The binder covered a patch of strands and loops on a glutathione peroxidase from Stenotrophomonas, a surface that mixes hydrophobic side chains with arginines and lysines. The target sequence may represent only one domain of that protein, and the binder was a helical minibinder of 63 residues. All structures and effects on binding described here were computed, not measured.

Target sequence: MSDTPPDRLAVNPTSPFHDPAMLERGIGVRFNGIERDDVEEYSISEGWIRVQAGKARDRRGNPMTLKINGSVEAYFLAGRNE

Starting design: SEEMSEEQFEIYKEIFISLMKQYKEQNDATPEELYEVFEQFVEDFPPEHKELFKELFLEFLKQ

This is the structural model for those sequences.
């Protein structure tokens, strides 16, 4: 119960939800029942993930990200092994 | 191996549909601009998958 990932977590170090200690533990994300390895940010309570849109870029040449709504589960990867 | 799995394909299909919709709405994008974004999205995909996404792209434009 007390050893669960945070409700919201971001890989981007400029985000207020960036948490290097949590990220170092290894966080797995399941979205709509499917394990994902492309998640840059998630919110369990709001129900979304943020992912890169492949190699697509915006009009300024920056990598695009997308917020996709759905069911989010997060878990610690280290707790899955012995 | 380097092959795109069925699961990865379904994931990218979901992302692609969201990308086209959000890009068009947020930028008031022309079909030509959407086509450029489509090409960037599939750039590294296997040829068979590029063709499938091209069909999705063309169907999106019909709306």
């Amino acid at each position: 119960m007390s050893d669960t990932p945070p409700d919201r977590l971001a890989v981007n170090p400029t985000s207020p939800f960036h948490d290097p200690a949590m990220l170092e533990r290894g966080i797995g994300v399941r979205f709509n029942g499917i394990e994902r390895d492309d998640v840059e940010e998630y919110s369990i309570s709001e129900g979304w993930i943020r992912v890169q849109a492949g190699k697509a870029r915006d009009r300024r040449g920056n990598p695009m990200t997308l917020k996709i709504n759905g069911s989010v589960e997060a878990y610690f990867l280290a707790g899955r092994n012995e | 191996s380097e092959e795109m799995s069925e699961e990865q394909f379904e994931i990218y299909k979901e992302i692609f549909i969201s990308l086209m919709k959000q890009y068009k709405e947020q930028n008031d994008a022309t079909p030509e601009e959407l086509y450029e974004v489509f090409e960037q999205f599939v750039e590294d995909f296997p040829p068979e998958h590029k063709e499938l996404f091209k069909e999705l792209f063309l169907e999106f434009l019909k709306q």

At the outset, the binder's first helix ran across target I34, R36, V51, A53, M64, L66 and I68, while its second helix lay beside the target loop from A53 to R59. Each trial was made on, and compared with, the best design so far, called the working design.

Trial 1, Q22M/N27Q, reduced predicted binding sharply. In the first helix, binder Q22 had rested on target L66 and hydrogen-bonded to the K67 backbone, while binder N27 had a backbone hydrogen bond to target R59. Methionine lacks glutamine's amide, and glutamine is longer than asparagine, so either change may have disturbed the fit. The variant could not be placed reliably on the target.

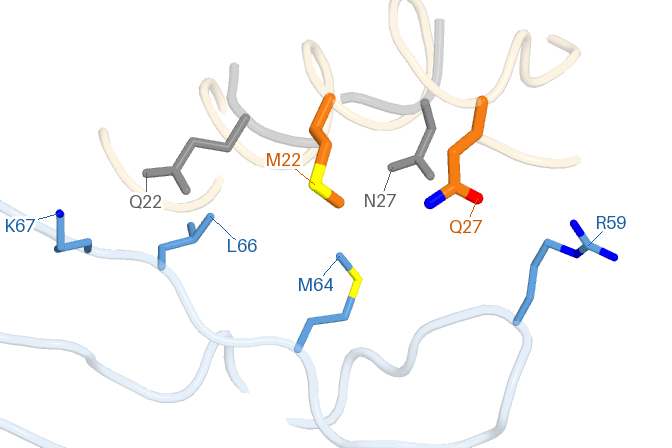
Q22M/N27Q with target R59, M64, L66 and K67, showing old side chains in gray, new ones in orange and target residues in blue. In every panel, a dashed line is a polar contact in that particular model; the description keeps to bonds found in a majority of the models.

In trial 2, E7K/I17Y improved predicted binding and became the working design. Binder E7, early in the first helix, had packed against target I34, whereas the lysine only grazed I34 and E35. Position 17 made no lasting target contact as either residue. A positive charge may suit the neighborhood of acidic E35, but the contacts did not clearly explain the gain.

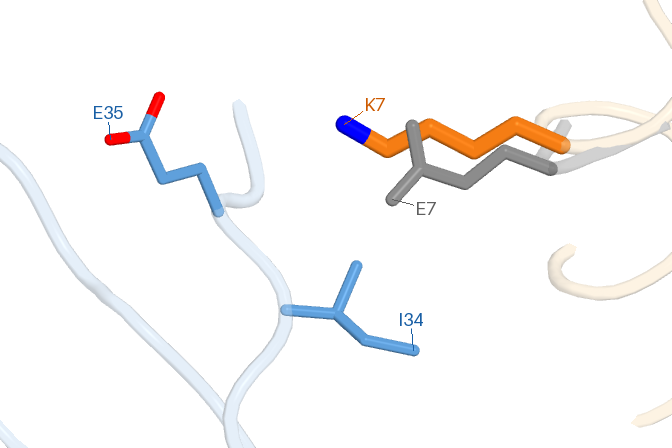
E7K beside target I34 and E35.

With L19Y/D44E in trial 3, predicted affinity was much lower. Binder L19 had nestled among target A53, A56, M64 and L66, and binder D44, in the loop after the second helix, had formed a salt bridge with target K55. No dependable binding mode emerged. Tyrosine may have been too large and polar for that hydrophobic site, although the longer acid could also have contributed.

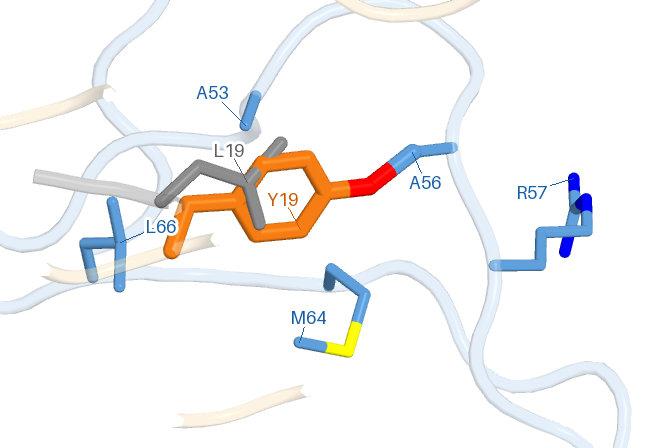
L19Y among target A53, A56, R57, M64 and L66.

Trial 4 introduced I11V/E43A, and predicted binding was reduced. In the first helix, binder V11 still leaned on target R36, as isoleucine had. In the second, binder A43 lost glutamate's faint contact with target K55. A smaller hydrophobic surface against the arginine, or one less acid near the lysine, could account for the decline.

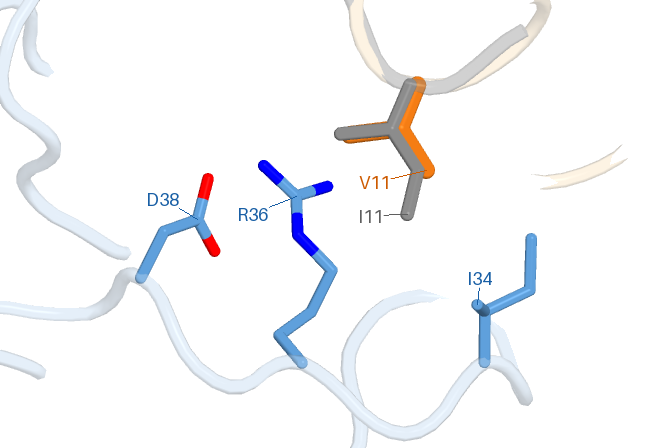
I11V near target I34, R36 and D38.

A29N/E33D, in trial 5, gave far lower predicted affinity. Binder A29, in the loop between the first two helices, had brushed target R59, and binder E33 had formed a salt bridge with it. Aspartate keeps the charge with less reach, and asparagine might crowd the arginine, but the modelled complex was too uncertain to test either idea.

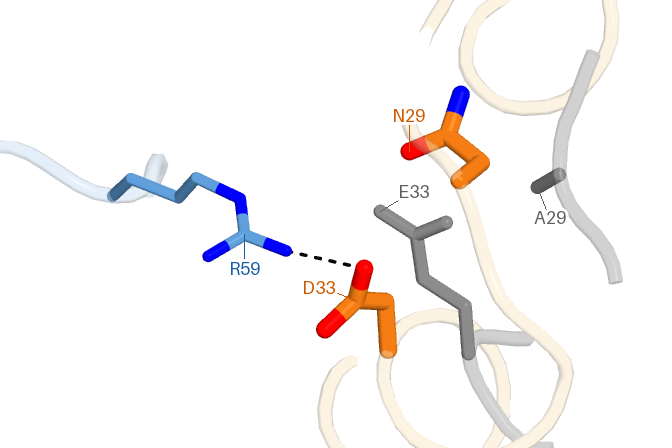
A29N/E33D around target R59.

Predicted affinity was higher with T30S/Q40K in trial 6, and both changes joined the working design. Binder position 30, in a loop, stayed clear of the target. Binder Q40, in the second helix, had touched target A56 and hydrogen-bonded to the R57 backbone; the lysine gave up that bond and lay against K55 and A56. Binder E43 also gained a salt bridge with target K55, which may have outweighed the lost bond.

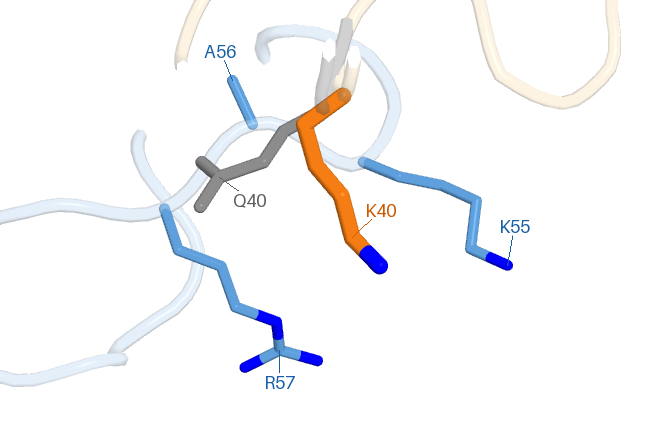
Q40K alongside target K55, A56 and R57.

Trial 7 tested I15D/E43F, which greatly reduced predicted binding. Binder I15, in the first helix, had packed against target V51; the aspartate instead paired with target R36, close to the like charge of D38. Binder E14 lost its R36 salt bridge and its contact with target I68, and binder L19 lost target A56. Binder F43 touched target K55 but could not pair with its charge. The new acid seems to have competed for R36 at the expense of hydrophobic packing.

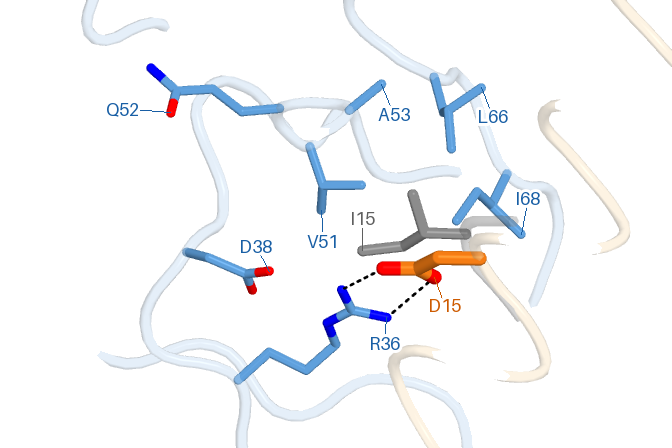
I15D with target R36, D38, V51, A53 and their neighbors.

For Y23D/E43D in trial 8, predicted affinity fell steeply. Binder Y23, late in the first helix, had covered target M64, and binder E43 had paired with target K55. The variant found no convincing position on the target. Aspartate is a poor substitute for an aromatic ring against methionine, and at position 43 it may have been too short.

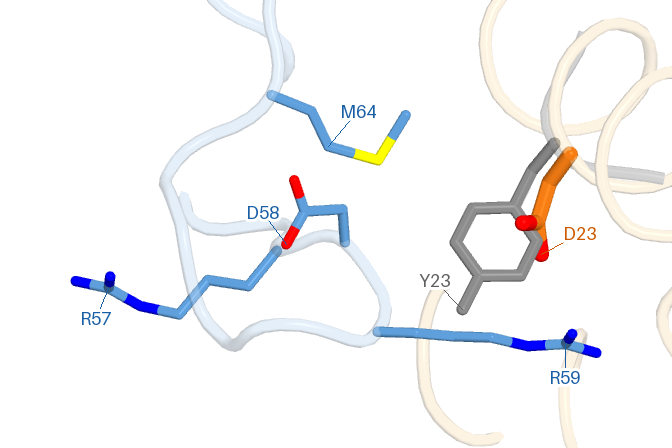
Y23D overlaid on the working design's pose, near target R57, D58, R59 and M64.

Trial 9, E33F/D44Q, also left predicted binding much reduced. Binder E33 and D44 had formed salt bridges with target R59 and K55 respectively, and both replacements were neutral. Losing charge complementarity with this basic loop was a plausible cause, though the new contacts could not be resolved.

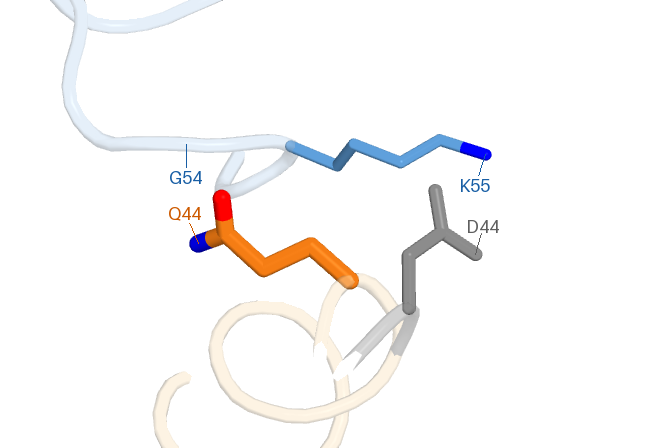
D44Q overlaid on the working design's pose, beside target G54 and K55.

In trial 10, K7R/F41L brought a large drop in predicted affinity. Binder K7 had lain against target I34, and binder F41, in the second helix, against target A53. The resulting complex was too uncertain to interpret. Arginine preserved the charge but added bulk, while leucine may have left a gap over the small alanine.

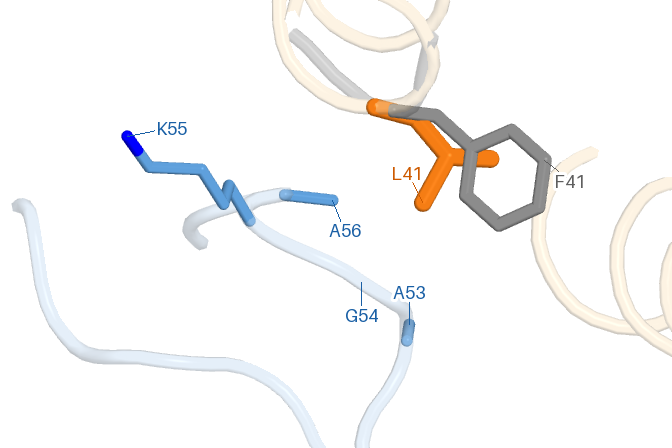
F41L overlaid on the working design's pose, facing target A53, G54, K55 and A56.

E14T/N27T followed in trial 11, with predicted binding strongly reduced. Binder E14 had paired with target R36 and rested on I68, and binder N27 had held target R59. Threonine has neither glutamate's charge nor its reach, and its branched side chain may sit poorly at the helix end around position 27. No trustworthy placement was obtained.

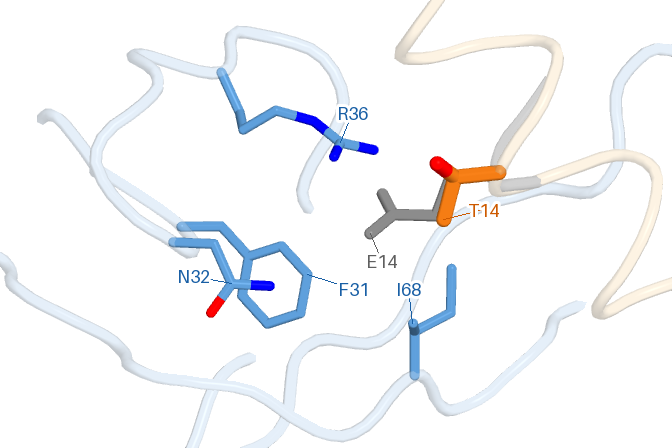
E14T overlaid on the working design's pose, near target F31, N32, R36 and I68.

Predicted affinity was far lower for S18L/E33T in trial 12. Binder S18, midway along the first helix, had sat against target I68, where leucine might not have had room. Threonine at binder position 33 removed the acid that paired with target R59. The variant did not settle into a credible binding mode, and the two effects could not be separated.

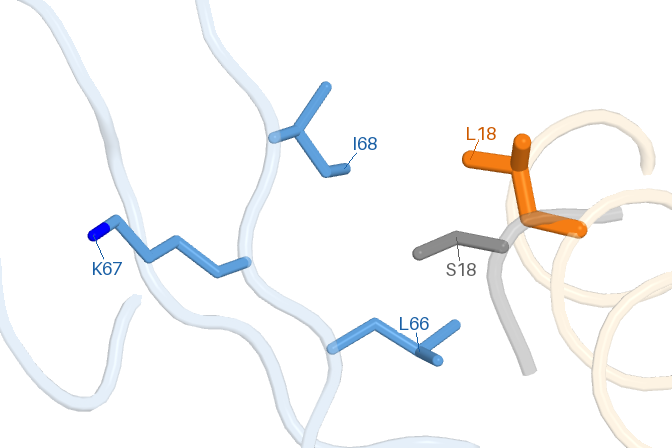
S18L next to target L66, K67 and I68.

Trial 13, K24G/V42I, improved predicted binding and was carried forward as the working design. Neither binder position, in the first and second helices respectively, held a contact with the target before or after. Elsewhere, binder I15 gained packing against target A53, while binder L19 lost target A56. The helices may have shifted subtly, but the contacts offered no firm explanation.

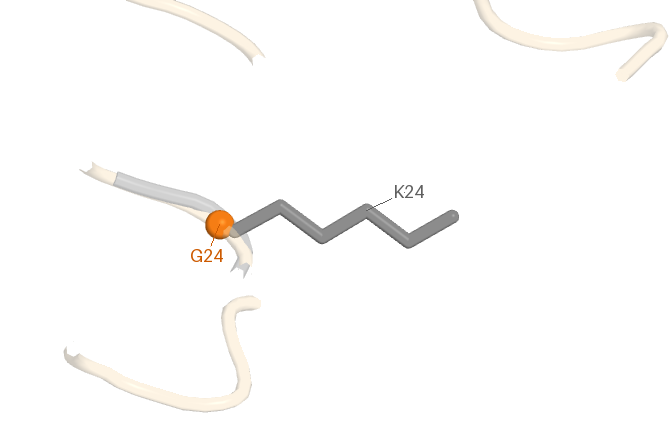
K24G, with no target residue near enough to be drawn.

After S18A/E59K in trial 14, predicted binding was essentially unchanged, and the working design was kept. Binder A18 touched target I68 just as serine had, suggesting that the hydroxyl mattered little. Binder position 59, in the third helix, remained off the interface despite its reversed charge.

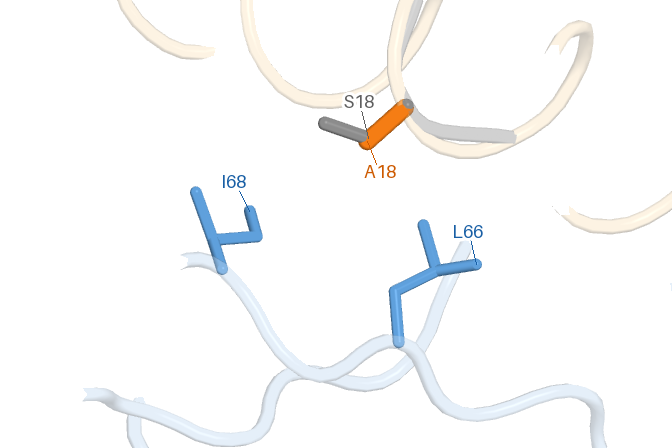
S18A against target L66 and I68.

Trial 15 combined E33D/F41L, and predicted affinity was much lower. The changes shortened the binder acid that paired with target R59 and removed the binder ring that lay on target A53, leaving no reliable complex. Each had appeared earlier in another strongly unfavorable pair, which cast suspicion on both without isolating either.

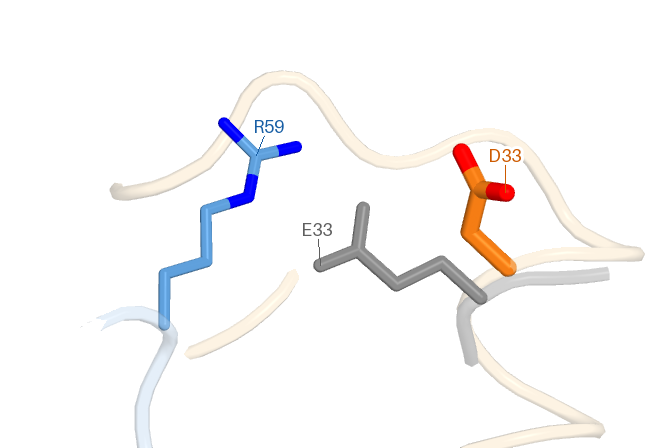
E33D overlaid on the working design's pose, opposite target R59.

I11Y/V37L, in trial 16, reduced predicted binding by a wide margin. Binder I11 had packed against target R36, and binder V37, in the second helix, had only skimmed target A56 and R57. Both replacements were larger and may have pushed the helices away from the target, though the variant's placement was too doubtful to confirm this.

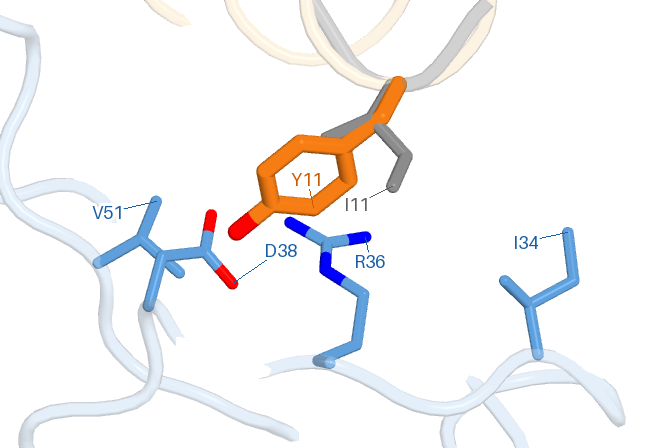
I11Y overlaid on the working design's pose, among target I34, R36, D38 and V51.

The best design overall came from trial 13 and carried E7K/I17Y/K24G/T30S/Q40K/V42I. Its predicted affinity was far higher than that of the starting design, and its interface was modelled with confidence.

Final design: SEEMSEKQFEIYKEIFYSLMKQYGEQNDASPEELYEVFEKFIEDFPPEHKELFKELFLEFLKQ

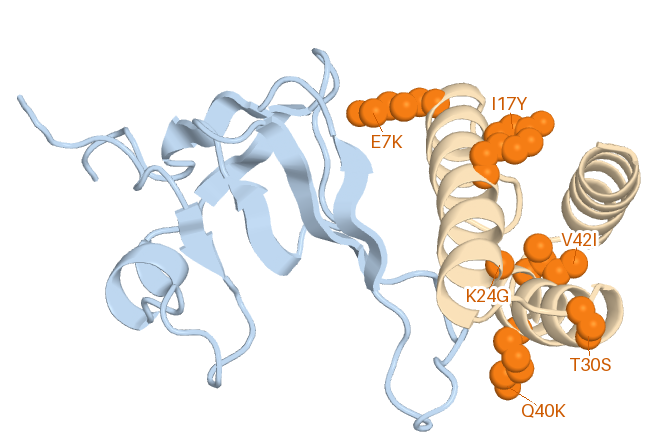
The whole final complex, with the target in pale blue, the binder in pale orange and side chains that differ from the start as orange spheres.

Because all changes came in pairs, the preferences at single positions remain inferences. The predictions favored a closely fitted hydrophobic center: binder I15 on target V51 and A53, binder L19 on target A53, M64 and L66, and the binder's aromatic Y23 and F41 on target M64 and A53 respectively. They also favored isoleucine at binder position 11 against target R36, and a small serine or alanine at binder position 18 against target I68.

Around that center, they favored acids facing the target's basic residues: binder E14 for R36, E33 for R59, and E43 and D44 for K55. Binder Q22 and N27 supplied hydrogen bonds to target K67 and R59. The favored design also had lysines at binder positions 7 and 40, the first reaching target I34 and the E35 backbone, the second lying along target K55. The predictions argued against placing charge in the hydrophobic center, adding bulk at binder positions 11, 18 or 19, shrinking the aromatic rings, and neutralizing or resizing the acids that formed salt bridges.